# An antibody Fv against a PemK family protein

The target was a PemK family protein from Halobacteriales.

Target sequence: MDDAAGIGRGHVLWAADPFKRAADTERPFVVLNDETHPFSGEQWIATAVSTTPRPHALEITEQNWTHGTLPQRNHAYPWAIVSPRIETIEYVIGSVTNRFVDELVTEVGSYIGLDE

Starting Fv, with each chain numbered sequentially: VH: EVQLVESGAEVKKPGSSVKVSCMASGGISDDYAISWVRQAPGQGLEWMGGIIQSSGTANYAQKFQGRVTITADASTSTVYMELSSLRSEDTAVYYCARILILLFGGLTYYLFLVWGQGTTVTVSS VL: QSALTQPASLSGSPGQSITISCSGSSSNIGGSDFVSWYQQHPGKAPKLIIYDVNRRKSGVSDRLSGSKSGTTASLTISGLQAEDEADYYCSSGDSSVPAVFGGGTKLTVL

All structures and outcomes described here were predicted by computation, and none was measured.

## The heavy-chain loops and CDR-L2

Trial 1 made the edits VH D31L + VH R98F + VH L103F. In the starting design, VH D31 in CDR-H1 lay against target Q72, while in CDR-H3, VH R98 touched target W14 and VH L103 touched target T69. The combination was predicted to be harmful. The variant could not be placed reliably on the target, so no contacts explained the result, and the starting design remained the baseline.

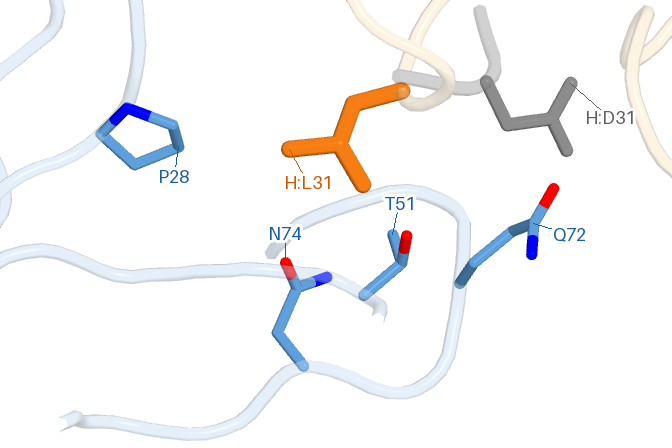
VH D31L near target P28, T51, Q72 and N74, with the old side chain in gray, the new one in orange and target residues in blue. These views use one predicted model apiece and draw its polar contacts as dashes; only those that persist from model to model count as bonds in the text.

Trial 2 paired VH L102F + VL D52S. VH L102 in CDR-H3 rested on target G68, and VL D52 in CDR-L2 packed against target H67 and hydrogen-bonded to it. This variant came out behind in the prediction, with an uncertain binding mode. Serine may have been too short to reach the histidine, or phenylalanine too bulky for its place.

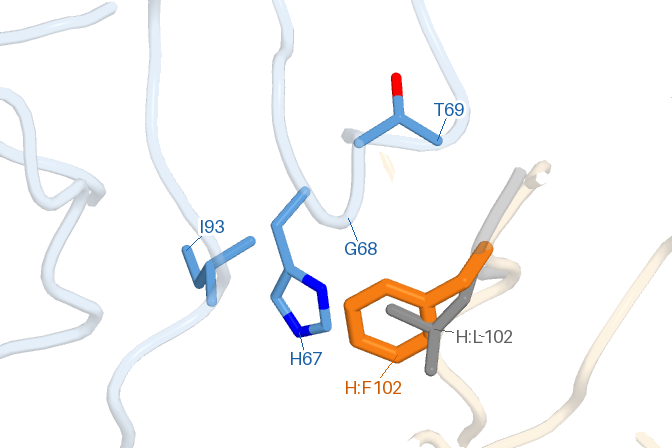
VH L102F, overlaid on the baseline pose, with target H67, G68, T69 and I93.

In trial 3, VH G26K + VL K57A changed a CDR-H1 glycine that grazed target D24 and a CDR-L2 lysine that formed a salt bridge with target E90 and leaned on target Y91. A weaker binder was expected. Alanine could not keep that salt bridge, but without a dependable model of the complex, the cause stayed open.

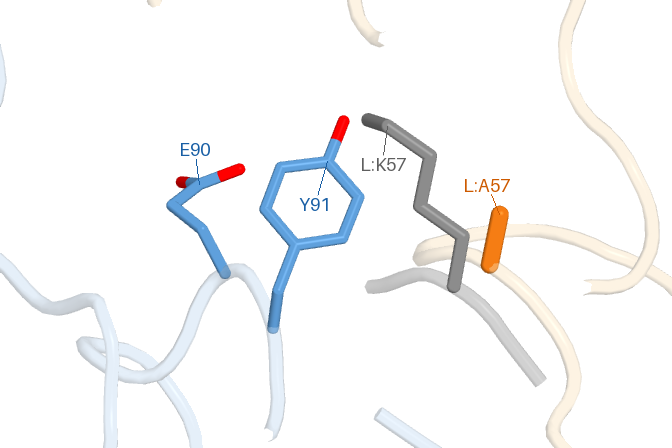
VL K57A beside target E90 and Y91.

Trial 4 tested VH G27A + VH R98E. The glycine had only brushed target T25, whereas the arginine lay against target W14. The pair was predicted to be harmful and gave no trustworthy pose. Glutamate is generally a poorer partner than arginine for the face of an aromatic ring, which may have contributed.

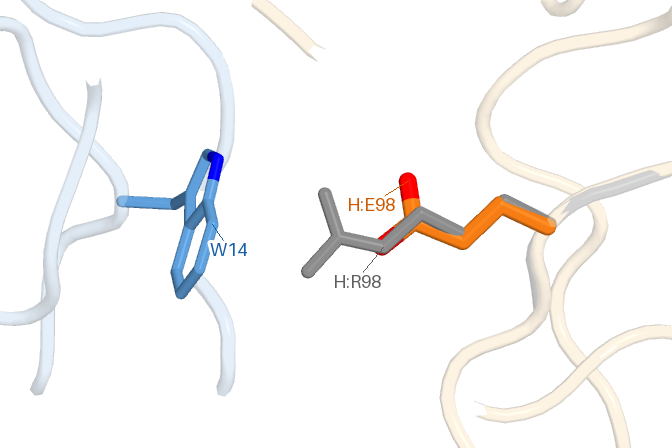
VH R98E, superimposed on the baseline pose, next to target W14.

Trial 5 edited CDR-L2 with VL D52M + VL S58L. The aspartate hydrogen-bonded to target H67, and the serine made glancing contact with target I89 and E90. The prediction put the variant behind the baseline and left its placement unresolved. Both replacements of VL D52 had now fared poorly, suggesting a useful bond to the histidine, although each came with another edit.

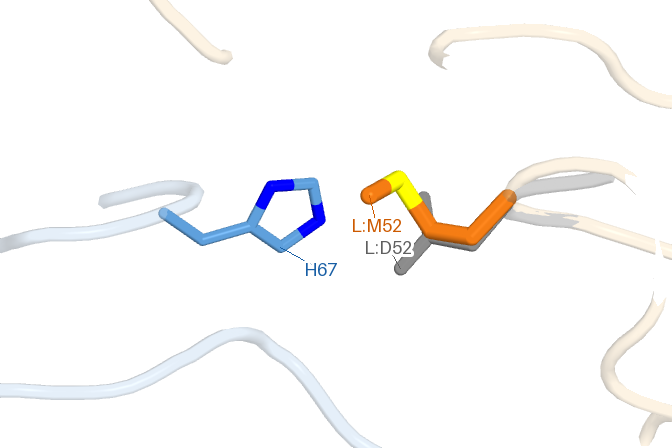
VL D52M, laid onto the baseline pose, with target H67.

## CDR-H1, CDR-L1 and the surface around target W14

Trial 6 introduced VH D31Y + VL F34Y. VH D31 had touched target Q72, and VL F34 in CDR-L1 had packed against target H67. The result was expected to be a much stronger binder and became the baseline.

VH Y31 spread across target W14, P28, T51 and L70 and hydrogen-bonded to target N74. VL Y34 kept the contact with target H67, reached target G68 and hydrogen-bonded to its backbone. Elsewhere, VH R98 left target W14, VL D52 stopped packing against target H67, and the salt bridge from VL K57 to target E90 disappeared. A large ring with a polar tip probably suited the mostly nonpolar patch around target W14 better than a small charged group, but the two tyrosines' contributions could not be separated.

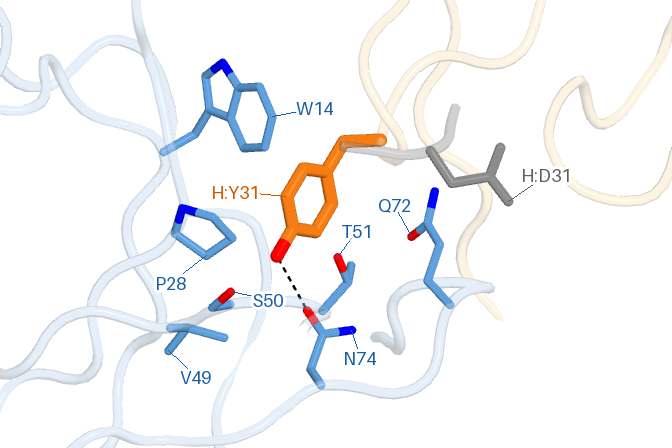
VH D31Y among target W14, P28, V49, S50, T51, Q72 and N74.

Trial 7, VH Y31I + VH I101Q, replaced that CDR-H1 tyrosine along with a CDR-H3 isoleucine that skimmed target T69 and P71. It came out behind in the prediction. VH I31 touched target W14, L70 and P71 but lacked the contacts with target P28 and T51 and the bond to target N74. VH Q101 only grazed target T69, and VH S54 gained a hydrogen bond to target Q72. Hydrophobicity alone seemed not to replace tyrosine's reach and hydroxyl.

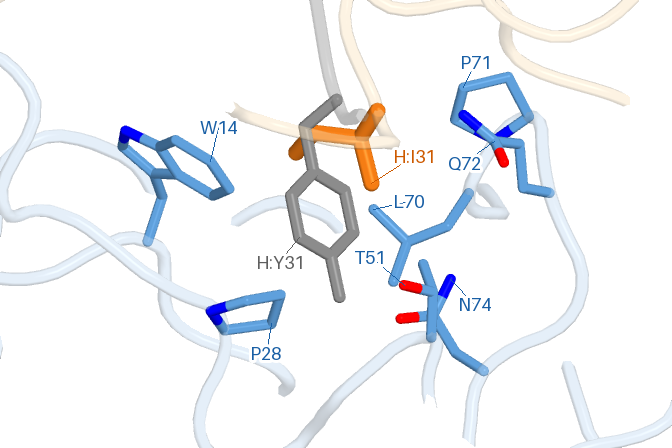
VH Y31I with target W14, P28, T51, L70, P71, Q72 and N74.

## The target's N-terminus, W14 and Y91

Trial 8 combined VH Y32S + VH L103Q + VL R55W. VH Y32 had marginal contact with target W14, as did VH L103 with target G68 and T69. VL R55 in CDR-L2 hydrogen-bonded to target H11 and the backbone of target G6, and rested on target V92. Together the edits were predicted to be helpful, and all three entered the baseline.

VL W55 packed against target D3, G6, I7 and V92. VH Q103 touched target P71 and formed a backbone-to-backbone hydrogen bond with target T69, while VH S32 made no lasting contact. VH F104 gained packing on target G68, VL D52 regained it on target H67, and VL R56 added a backbone hydrogen bond to target D3. In exchange, VH Y31 left target L70 and VL Y34 lost its bond to target G68. The broad indole plausibly gave the target's N-terminal segment a surface to settle on, though this trial did not isolate it.

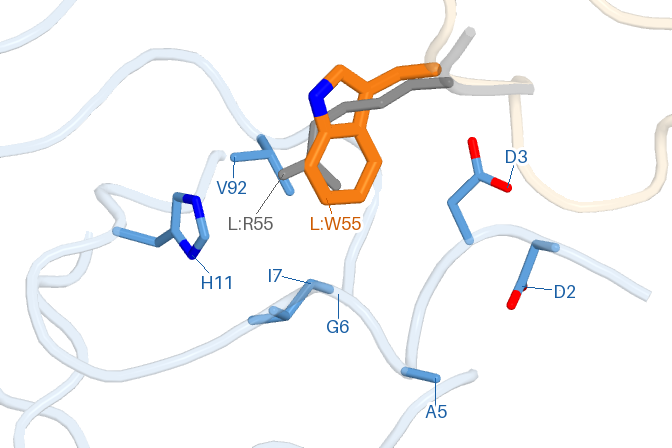
VL R55W beside target D2, D3, A5, G6, I7, H11 and V92.

Trial 9 tried VH Y31D + VH L113I. The tyrosine now contacted target W14, P28, T51 and Q72 and bonded to target N74, and the CDR-H3 leucine sat against target Y91. This design was expected to be a weaker binder. VH I113 kept that packing and added a backbone hydrogen bond to target Y91, but VH D31 merely brushed target W14, T51 and Q72. VH D30 also lost its backbone bond to target Q72, and VH L100 its contact with target I93. Removal of the ring was the likelier cause.

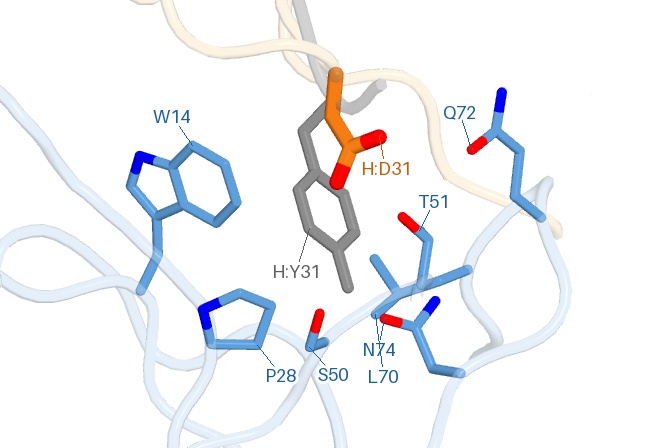
VH Y31D near target W14, P28, S50, T51, L70, Q72 and N74.

Trial 10 made VH Y31F + VH L113Y + VL Y51F. VH Y31 bonded to target N74, and VH L113 touched target Y91. VL Y51, a framework residue, lay against target Y91 and V92 and hydrogen-bonded to the latter's backbone. The variant fell far behind in the prediction, and no reliable complex emerged. Losing two hydroxyls could have broken both hydrogen bonds, and the larger VH Y113 could have crowded target Y91.

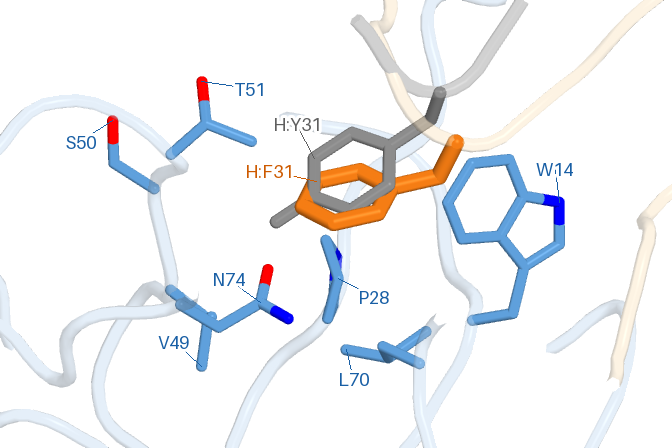
VH Y31F with target W14, P28, V49, S50, T51, L70 and N74.

In trial 11, VH Y109H + VL W55R altered a CDR-H3 tyrosine with no stable target contact and the tryptophan covering target D3, G6, I7 and V92. The edits were predicted to be very harmful. VL R55 kept target V92 and hydrogen-bonded to target H11 and the backbone of target A5 and G6, while VH L100 lost target W14 and I93. Because VH H109 also stayed off the target, the reversion was the likelier cause. Broad packing here seemed to matter more than arginine's hydrogen bonds.

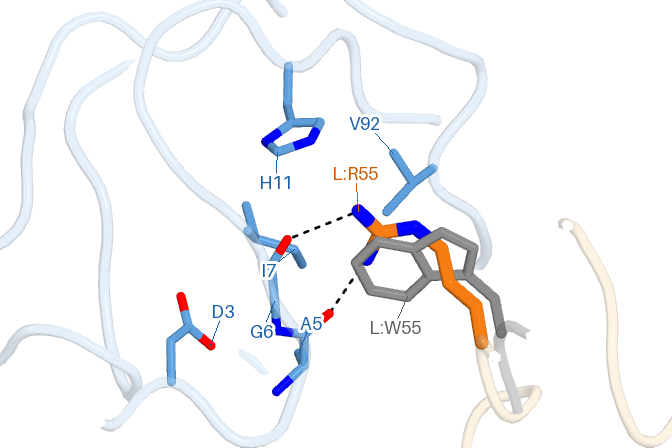
VL W55R next to target D3, A5, G6, I7, H11 and V92.

## CDR-H3 and the loop around target G68

Trial 12 shrank three CDR-H3 side chains through VH L102V + VH F104L + VH L111V. VH F104 had rested on target H67 and G68. VH L102 had only skimmed target T69, L70 and I93, and VH L111 target Y91. A much weaker binder was expected. VH V102 reached target G68, but VH L104 merely grazed target W65 and T66, and VH V111 had no regular partner. VL L48 lost target Y91 and VL W55 lost target D3, suggesting that the slimmer loop changed how the whole Fv sat.

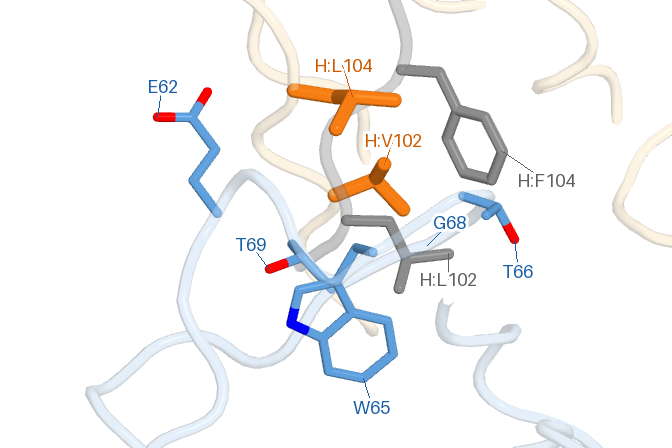
VH F104L + VH L102V, with the baseline binder laid onto the new pose, near target E62, W65, T66, G68 and T69.

Trial 13, VH F104I + VL S58D, replaced the same phenylalanine and a serine at the edge of target I89. The prediction placed it far behind the baseline. VH I104 only brushed target T69, and VL D58 held no contact. VL Y51, VL D52 and VL W55 lost packing on target V92, H67 and G6, respectively. A flat ring probably fitted the exposed backbone at target G68 better than a branched side chain did.

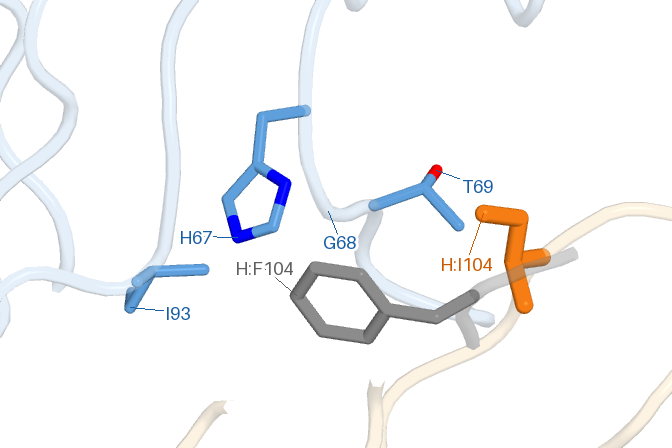
VH F104I beside target H67, G68, T69 and I93.

Trial 14 applied VH Q53E + VH F104S + VL W55R. The CDR-H2 glutamine had no persistent contact, whereas the phenylalanine covered target H67 and G68 and the tryptophan met the target's N-terminal segment. This set was predicted to be strongly harmful. Neither VH E53 nor VH S104 engaged the target, VL R55 touched only target V92, and VL R56 lost its backbone bond to target D3. Removing two aromatic surfaces at once was a plausible explanation.

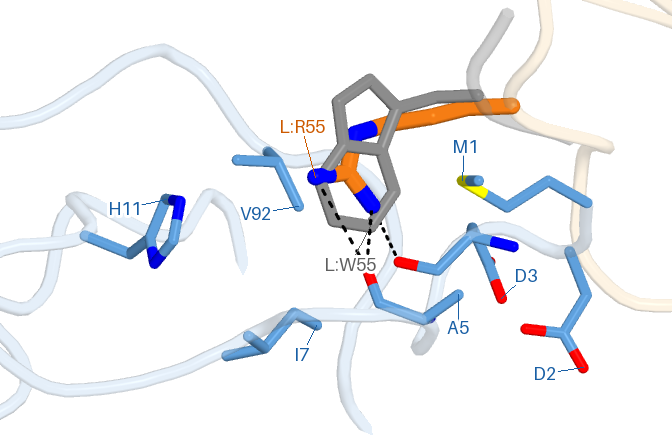
VL W55R among target M1, D2, D3, A5, I7, H11 and V92.

## CDR-H1 at target T51

Trial 15 made VH D30T + VH Y31K. VH D30 packed against and hydrogen-bonded to target T51, with a backbone bond to target Q72, and VH Y31 filled the neighboring patch at target W14 and P28. The variant was expected to be a far weaker binder, and its position on the target was uncertain. A flexible, charged lysine was probably a poor substitute for the ring, though losing the aspartate may also have mattered.

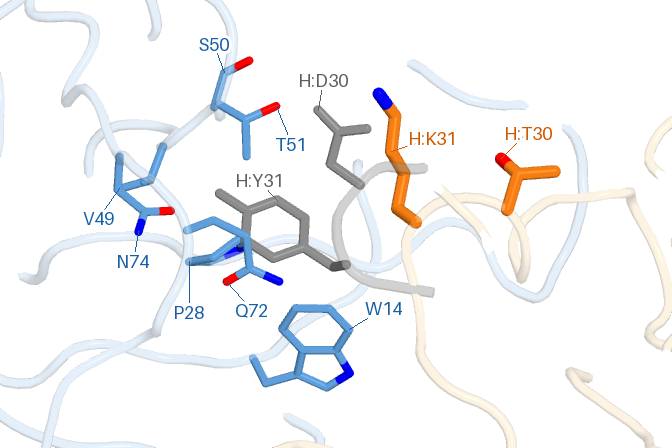
VH Y31K + VH D30T, overlaid on the baseline pose, with target W14, P28, V49, S50, T51, Q72 and N74.

## The whole interface

The best design came from trial 8 and carried VH D31Y + VH Y32S + VH L103Q + VL F34Y + VL R55W. It came out far ahead of the start in the prediction, with a confidently modelled interface.

Final sequence: VH: EVQLVESGAEVKKPGSSVKVSCMASGGISDYSAISWVRQAPGQGLEWMGGIIQSSGTANYAQKFQGRVTITADASTSTVYMELSSLRSEDTAVYYCARILILQFGGLTYYLFLVWGQGTTVTVSS VL: QSALTQPASLSGSPGQSITISCSGSSSNIGGSDYVSWYQQHPGKAPKLIIYDVNWRKSGVSDRLSGSKSGTTASLTISGLQAEDEADYYCSSGDSSVPAVFGGGTKLTVL

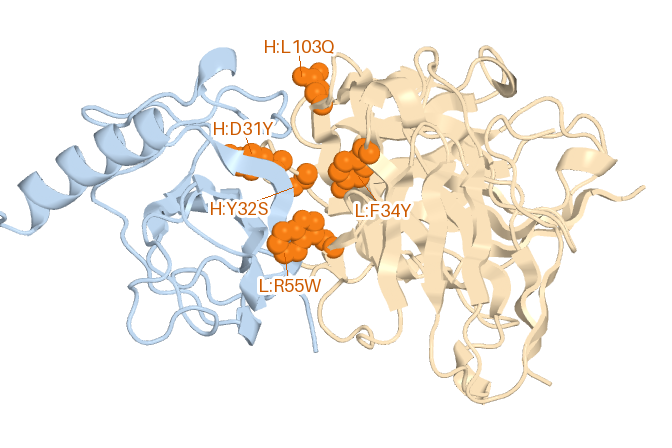
The final complex, with the target in pale blue, the binder in pale orange and side chains that differ from the start as orange spheres.

The predictions favored aromatic side chains on three patches: tyrosine at VH 31 to cover target W14, P28 and T51 and bond to target N74, phenylalanine at VH 104 against target H67 and G68, and tryptophan at VL 55 against the target's N-terminal segment and V92. Since every trial combined edits, these preferences remained inferences.

The favored design also placed leucines at VH 100, against target W14 and I93, and at VH 113 and VL 48, against target Y91. Its polar contacts included VH D30 with target T51, VL D52 with target H67, VL Y51 with the backbone of target V92, the backbone of VH Q103 with that of target T69, and a salt bridge from VL R56 to target D3.

The predictions argued against swapping the three aromatics for smaller, aliphatic or charged residues, even ones offering new hydrogen bonds. More tentatively, they argued against removing the hydrogen-bonding groups of VH D30, VH Y31, VL Y51 and VL D52.